Mutational analysis of a minibinder against a Streptomyces DUF4145 protein

A phenylalanine near the C-terminal end of the target, a DUF4145 domain-containing protein from Streptomyces, lay amid a largely hydrophobic helical surface, flanked by strands and acidic loops. The starting binder, of 67 residues, placed its first helix against the strands and loops and its other two across the helical surface.

Target sequence: MSDTSRVRTTFPLVCPHCEKPTLATVTSEARGGGVNEPLYLLELAECGNCFDPFLLIEENYGDEWDGDPLVIWPKQQRPLSLNVPEALRREHEEARQCFSSKTYTATAVMVRRTLEGVCLDQGMASSGGRPTPLFKMLEQMKDEGKIDGQLFEWAQELRVLGNQGAHFTGTSVSREDAADGLALAEALLDYLYVFSAQFTAFKARRAKAKEDGQDSSSD

Starting binder: SRKRRERKKKMWRLGRKALVNMDFSDLKEMLEELDETDDEEELEELEGIFMMAYRRLMRFIRRMRGR

Backbone model:
């Protein structure tokens, strides 16, 4: 590669642990990429204020390292998009508060409530007229094409987690299961409300363009 | 061209951000860049970058399910 030398060992950023502006210091690095993707530099850094470690990534596109690193660990919590309905954002914020209070069984229950809210927002209860079990609402969403098979599986995982939390069994929901449930719920909300319509439109345009190109380039 | 190179860099960075942030907003921004790309050869190249990022994010979400 044309330039693999290290240029910078400090970066101004907001620390992912203490949340204060800091001058992060890089203490070690590893390299990757480069065949069909940019070179990247994985950097272990420490906060100049709290001294806790975190991971950064930089990329090189053929001339120099970009100098604008991204924090890749720990994962930082982000506000949900405003495209997600306000009622669902409030439900999910309560789930986050349960998690931050270390009430993981409650977290799982709240994630299930958010999932019910998604189904209601998509019109499932109104099309049936009567209260419909979450399982059936998810089947209806799949049957109507509002979610595909992969998203249906995501939603079923959330439902099962919530059911585990809703019944007294003598066991509790683990921190790891609650964290995964939150992350999966966020992914579902973003997919449905932010991404899916534009992705579907793009796929349709690309399929049509390839049909037209095949017809005109048969010479 | 300089504009083609800058768009390609932006696409790679957005793909990295999507994976780091684990959300679809950055992938949506990549789709917006694709919508603004007129040259078919460039579009095919950028579509490849987008699909790589999309597949990586979906694979990561699958791993959360299976652990």
């Amino acid at each position: 590669m044309s330039d693999t030398s290290r240029v910078r060992t400090t970066f101004p950023l907001v620390c992912p642990h203490c949340e204060k502006p800091t001058l992060a210091t890089v203490t070690s690095e590893a390299r990757g990429g480069g065949v069909n993707e940019p070179l990247y530099l994985l950097e272990l850094a420490e906060c100049g204020n709290c001294f806790d470690p975190f991971l950064l990534i930089e990329e090189n596109y053929g001339d120099e390292w970009d100098g604008d690193p991204l924090v890749i660990w720990p994962k930082q919590q982000r506000p949900l998009s405003l495209n997600v309905p306000e009622a669902l954002r409030r439900e999910h914020e309560e789930a986050r508060q349960c998690f931050s209070s270390k009430t993981y069984t409650a977290t799982a229950v709240m994630v299930r409530r958010t999932l019910e809210g998604v189904c209601l927002d998509q019109g499932m209860a109104s099309s049936g007229g009567r209260p419909t079990p979450l399982f059936k609402m998810l089947e209806q969403m799949k049957d109507e094409g509002k979610i595909d098979g992969q998203l249906f599986e995501w939603a079923q995982e959330l439902r099962v987690l919530g059911n585990q939390g809703a019944h007294f069994t003598g066991t509790s929901v683990s921190r790891e299961d609650a964290a995964d449930g939150l992350a999966l719920a966020e992914a579902l909300l973003d997919y449905l409300y932010v991404f899916s319509a534009q992705f579907t439109a793009f796929k349709a345009r690309r399929a049509k363009a390839k049909e037209d190109g095949q017809d005109s380039s048969s010479d | 061209s300089r504009k083609r190179r800058e768009r390609k860099k932006k696409m790679w960075r957005l793909g990295r951000k999507a994976l780091v942030n684990m959300d679809f907003s950055d992938l949506k921004e990549m789709l917006e860049e694709l919508d603004e790309t007129d040259d078919e050869e460039e579009l095919e190249e950028l579509e490849g970058i987008f699909m790589m990022a999309y597949r990586r994010l979906m694979r990561f979400i699958r791993r959360m399910r299976g652990r």

All structures and binding outcomes described here were computed rather than measured. Each design was derived from the incumbent, the best binder up to that point. Mutated residues always belong to the binder, and the partners they contact to the target.

1. L27W+M58Y+I61M altered residues that had rested on the target's Phe195 (Leu27), Gln150 (Met58) and Trp154 (Met58 and Ile61). The design was predicted to bind far worse than the starting binder. No reliable placement emerged, so crowding by the larger aromatic rings remained only a possible explanation.

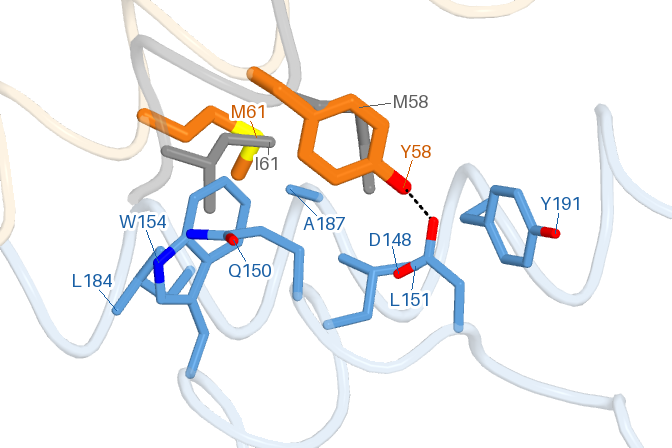
M58Y and I61M near target Gln150, Trp154 and Leu184, with old side chains gray, new ones orange and target residues blue. These views use one predicted model apiece and draw its polar contacts as dashes; the text goes by what most predictions agree on, which may be fewer bonds.

2. In K9V+L34W+D35H+R56N, the replaced Lys9, Asp35 and Arg56 had formed salt bridges with target Asp63, Arg205 and Glu37, respectively, while Leu34 had touched Phe202. Predicted affinity decreased. Trp34 lay against Phe202 and Arg205, and His35 hydrogen-bonded to Arg205, but Asn56 found no partner, and binder Glu40 and Leu43 released target Arg206. These peripheral losses may have outweighed the gains.

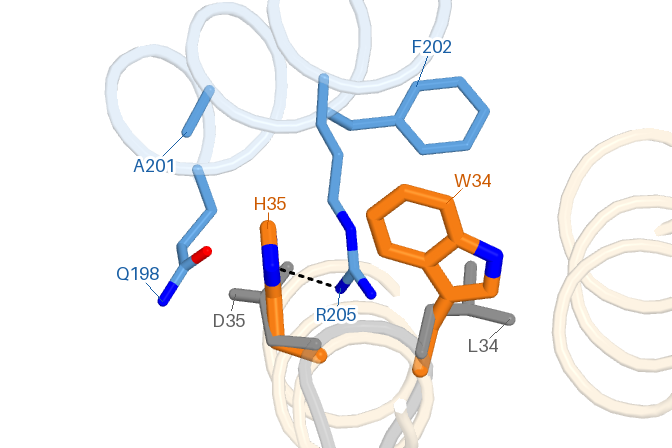
D35H and L34W beside target Gln198, Ala201, Phe202 and Arg205.

3. F24M+Y54W+R67Y replaced Phe24, which had nestled among target Trp154, Ala187, Asp190, Tyr191 and Phe195. Tyr54 had covered Phe195 and Phe199, and the terminal Arg67 had paired with Asp180. The calculation strongly disfavored the design and gave no dependable complex. Flexible methionine may have filled the Phe24 site poorly, although its effect was not isolated.

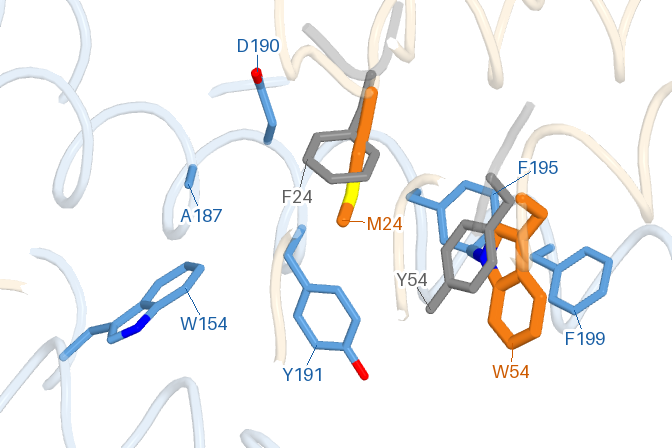
F24M and Y54W with target Trp154, Tyr191, Phe195 and Phe199.

4. M22L+D38E+R65M changed the loop residues Met22, which had touched target Lys75, and Asp38, which had no lasting partner. In helix 3, Arg65 had paired with Glu153 and leaned on Trp154, Glu157 and Leu184. The modelled interface improved, and this design became the incumbent. Leu22 settled onto Ala183 and Ala187, with a backbone hydrogen bond to Arg78. Met65 retained Trp154 and Glu157, Glu38 stayed free, and binder Ile61 and Met64 reached Leu184. Better nonpolar packing plausibly repaid the lost salt bridge.

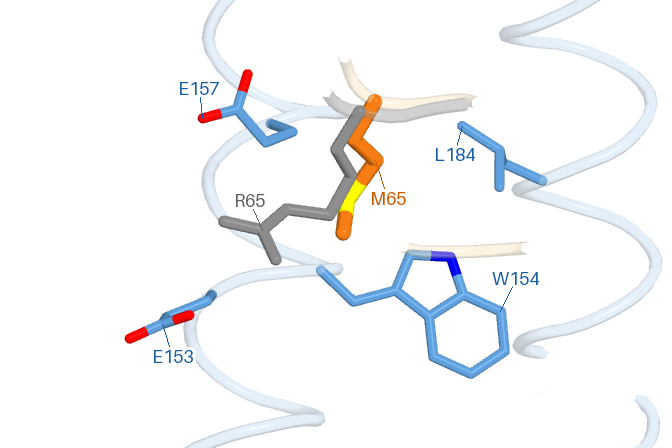
R65M beside target Glu153, Trp154, Glu157 and Leu184.

5. V20D+L22Y+L34M+E40I revisited Leu22 on the target's alanines and altered the contacts of Val20 with Ile72 and Lys75, Leu34 with Phe202, and Glu40 with Arg206. It greatly underperformed the incumbent in silico. The binder docked differently, with none of the new residues steadily engaged. A charge beside Ile72, or a bulky ring against the alanines, could have displaced it.

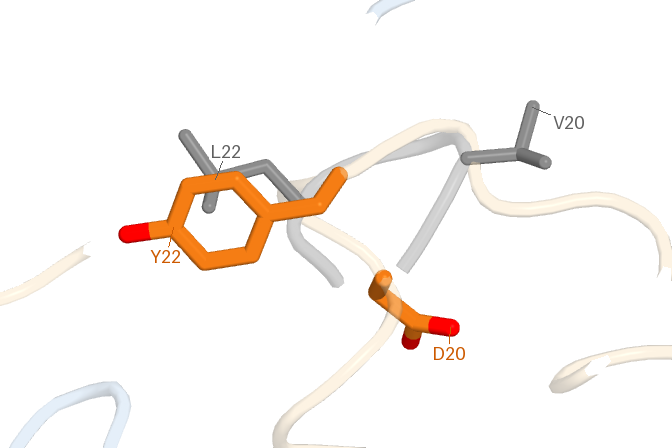
Close-up of the binder mutations L22Y and V20D.

6. Before R5Y+R16I+L27F+E32T, Arg5 had paired with target Asp63, and Arg16 had lain across Ile57 while bridging to Glu59. Leu27 had touched Phe195, and Glu32 had grazed Gln198. Predicted affinity fell sharply. Tyr5 and Thr32 hydrogen-bonded to Asp63 and Gln198, and Phe27 kept Phe195, but Ile16 merely rested against Glu59. Removing positive charges that faced this acidic region was a likely cost.

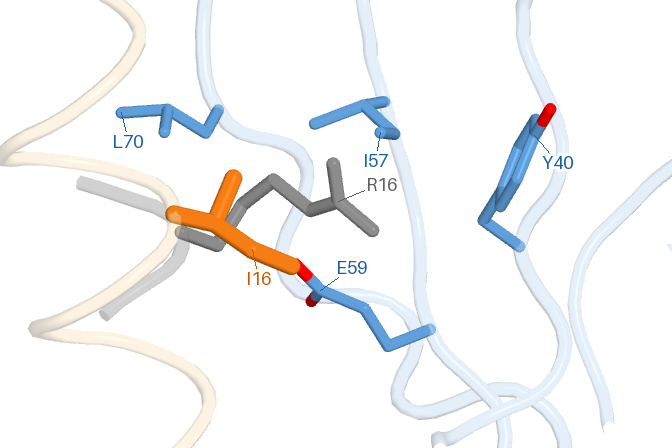
R16I with target Tyr40, Ile57, Glu59 and Leu70.

7. R13H+K17W+L43N replaced Arg13, which had formed salt bridges with target Asp66 and Asp68 and a hydrogen bond to the latter's backbone. Lys17 had lain on Leu70, and Leu43 on Arg206. The modelled interface deteriorated severely. In the altered binding mode, His13 and Asn43 lacked stable partners and Trp17 only brushed Asn36. Histidine, shorter and mostly neutral, probably could not hold the acidic loop as arginine had.

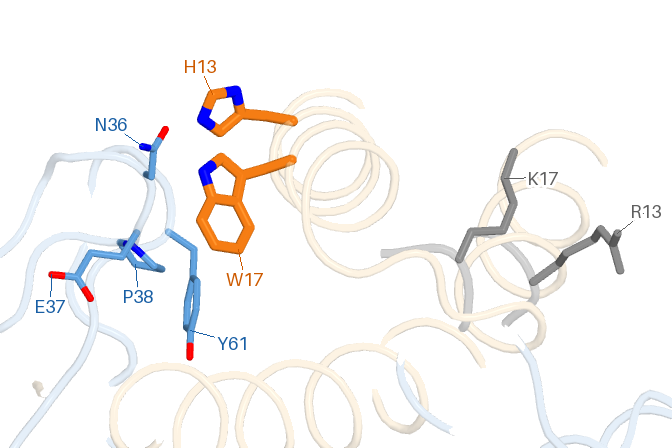
R13H and K17W with target Asn36, Glu37, Pro38 and Tyr61.

8. L31V+E47K+Y54H involved the target's run of phenylalanines: Leu31 had contacted Phe195, Phe199 and Phe202, Tyr54 had shared Phe195 and Phe199, and Glu47 had touched Phe202 while pairing with Arg206. This combination was predicted to bind much worse. The binder shifted, leaving the substituted positions disengaged. Reduced hydrophobic cover and repulsion between Lys47 and target Arg206 were both plausible causes.

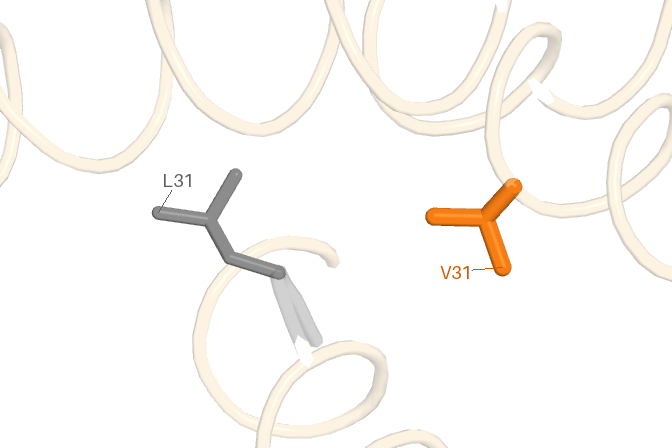
Close-up of the binder mutation L31V.

9. L22K+F24P+L43M exchanged Leu22 on target Ala183 and Ala187, Phe24 in its aromatic surroundings, and Leu43 beside Arg206. The design was heavily disfavored by the calculation. Its position on the target was uncertain, but lysine presumably suited the nonpolar patch poorly, and proline both removed an aromatic ring and constrained the start of helix 2.

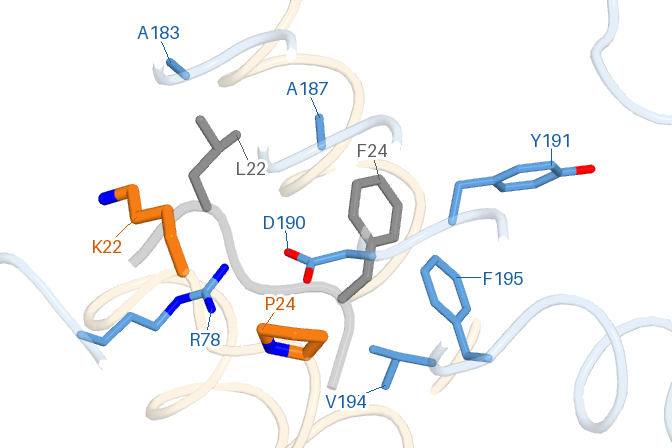
F24P and L22K near target Arg78, Ala183, Ala187, Tyr191 and Phe195.

10. In D23Y+E32N+M52S, the original Asp23 had paired with target Arg78 while lying near the like-charged Asp190. Glu32 and Met52 had only skimmed Gln198 and Asn36. A large decrease in predicted affinity followed. The complex rearranged, bringing Tyr23 onto Ala187, Tyr191 and Phe195 and Ser52 onto Phe195, with Asn32 unengaged. Tyrosine, unable to keep the salt bridge, may have competed for the site of binder Phe24.

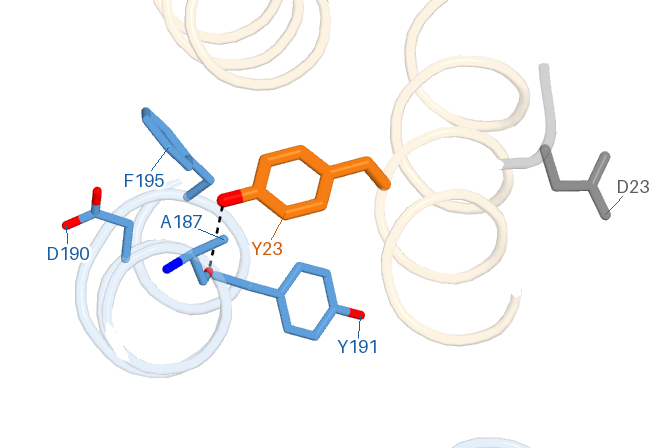
D23Y with target Ala187, Asp190, Tyr191 and Phe195.

11. F24A+L27K+E47R+F50Y changed Phe24, Leu27 and Phe50, which had all converged on target Phe195, together with Glu47, a partner of Arg206. In silico, it underperformed by a wide margin. No trustworthy arrangement was obtained, possibly because alanine left a cavity while the new positive charges met a hydrophobic surface and an arginine.

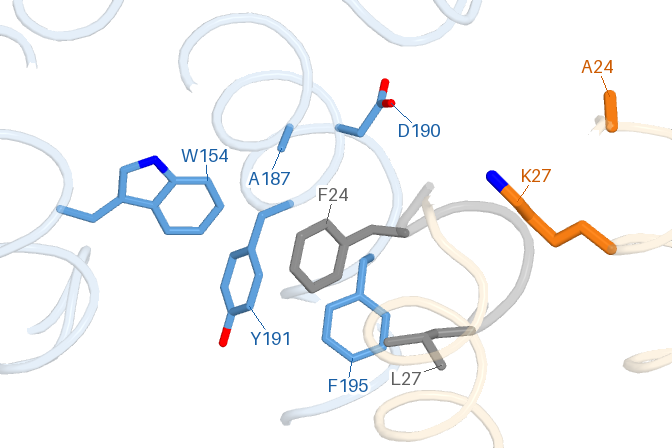
F24A and L27K with target Trp154, Ala187, Tyr191 and Phe195.

12. K28N+D35Y+E40Y+M51L altered Lys28, which had lain along target Val194 and Gln198, and Met51, at the fringe of Phe199. Asp35 and Glu40 had paired with Arg205 and Arg206. Binding was predicted to be far weaker. The binder could not be placed with confidence, so contacts offered no explanation, though exchanging both acids for bulky rings near the arginines may have contributed.

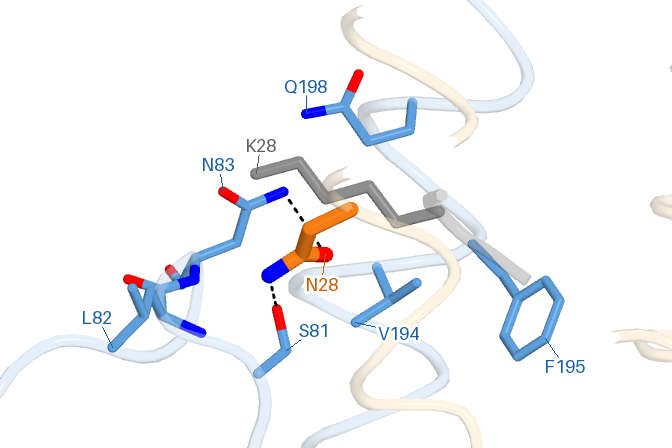
K28N near target Asn83, Val194, Phe195 and Gln198.

13. N21M+E40D+F50A replaced Asn21, whose backbone had hydrogen-bonded to target Arg78, Glu40 opposite Arg206, and Phe50 on Phe195 and Phe199. The modelled interface became much poorer. The binder adopted another orientation, in which none of the new side chains held a contact. Loss of the Phe50 ring from the aromatic cluster was a reasonable, though unisolated, suspect.

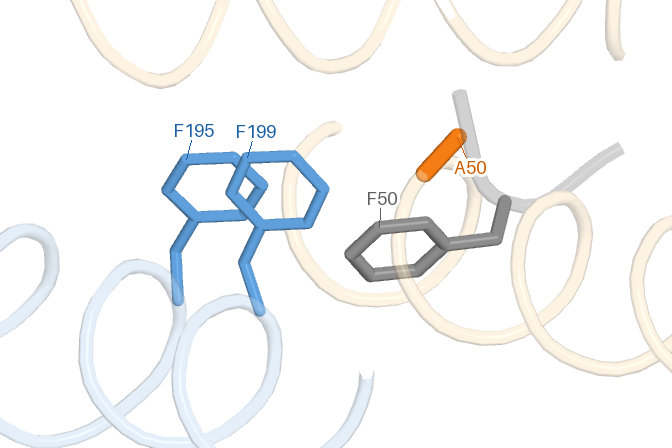
F50A with target Phe195 and Phe199.

14. K28A+D35N+T37I+E44D returned to Lys28, on target Val194 and Gln198, and Asp35, bonded to Gln198 and Arg205. Thr37 had lacked a steady partner, and Glu44 had scarcely reached Arg206. Predicted affinity increased, making this design the incumbent. Ala28 fitted against Val194 and Phe195, Asn35 hydrogen-bonded to Arg205, Asp44 gained a salt bridge with Arg206, and Ile37 remained free. The compact nonpolar contact and new ion pair may together have outweighed the lost Asp35 salt bridge.

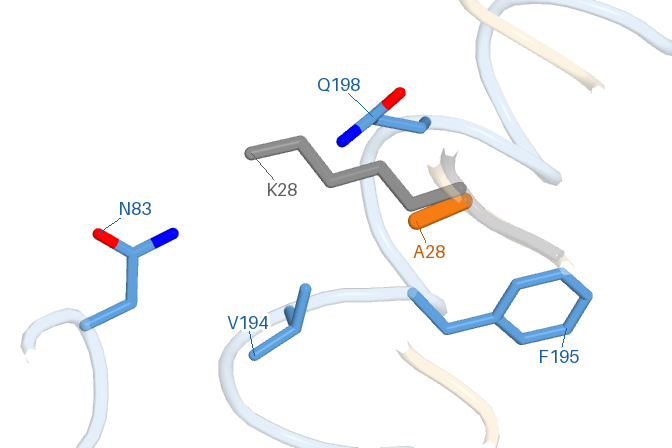
K28A near target Asn83, Val194, Phe195 and Gln198.

15. K9Y+R16K+E47M+M65W affected the contacts of Lys9 with target Tyr61, Arg16 with Ile57 and Glu59, Glu47 with Phe202 and Arg206, and Met65 with Trp154 and Glu157. The calculation strongly disfavored it against the new incumbent. Tyr9 disengaged, Lys16 left Ile57 and switched its salt bridge from Glu59 to Asp66, and binder Arg13 lost Asp66. Met47 kept its packing without the ion pair, while Trp65 added Leu158 and Leu184. The extra packing apparently did not offset the disturbed charge pairing.

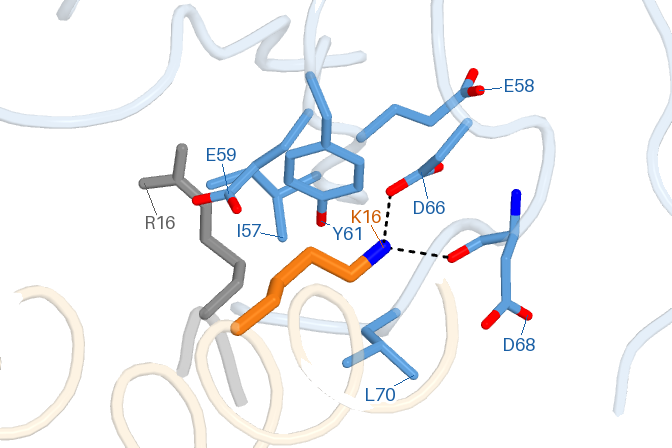
R16K among target Ile57, Glu59, Asp66, Asp68 and Leu70.

Design 14 was the best overall, carrying M22L+D38E+R65M and K28A+D35N+T37I+E44D. It was predicted to bind better than the starting binder, with a confidently modelled interface.

Final binder: SRKRRERKKKMWRLGRKALVNLDFSDLAEMLEELNEIEDEEELDELEGIFMMAYRRLMRFIRRMMGR

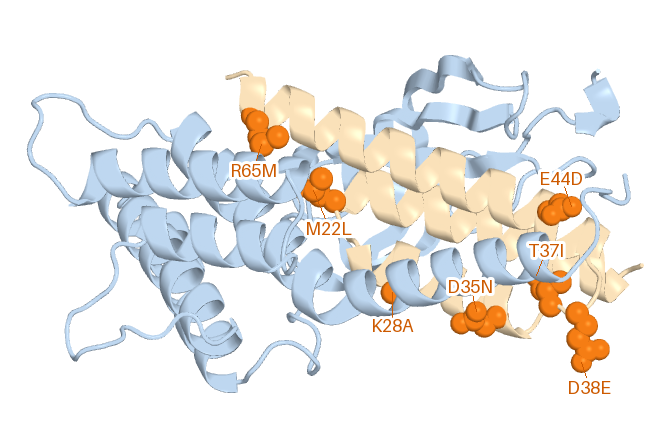
The final complex, with the target pale blue, the binder pale orange and side chains that differ from the start as orange spheres.

Because mutations always came in groups, the preferences of single positions remained inferences. The predictions favored a hydrophobic center: binder Phe24 among target Trp154, Tyr191 and Phe195, with aliphatic Leu27 and Leu31 and aromatic Phe50 and Tyr54 covering the target's run of phenylalanines. Around it, they favored modest nonpolar side chains, namely binder Leu22, Ala28 and Met65.

At the edges, they favored complementary charge, with binder Arg13 and Arg16 facing target Asp66, Asp68 and Glu59, binder Asp23 facing Arg78, and acids at binder positions 40, 44 and 47 surrounding Arg206. A neutral hydrogen-bonding residue sufficed at position 35. The changes to avoid, according to the predictions, were combinations that shrank, enlarged or added charge to the central hydrophobic residues, replaced Arg13 or Arg16 (the latter even with lysine), or removed the negative charge at binder positions 23, 40 or 47.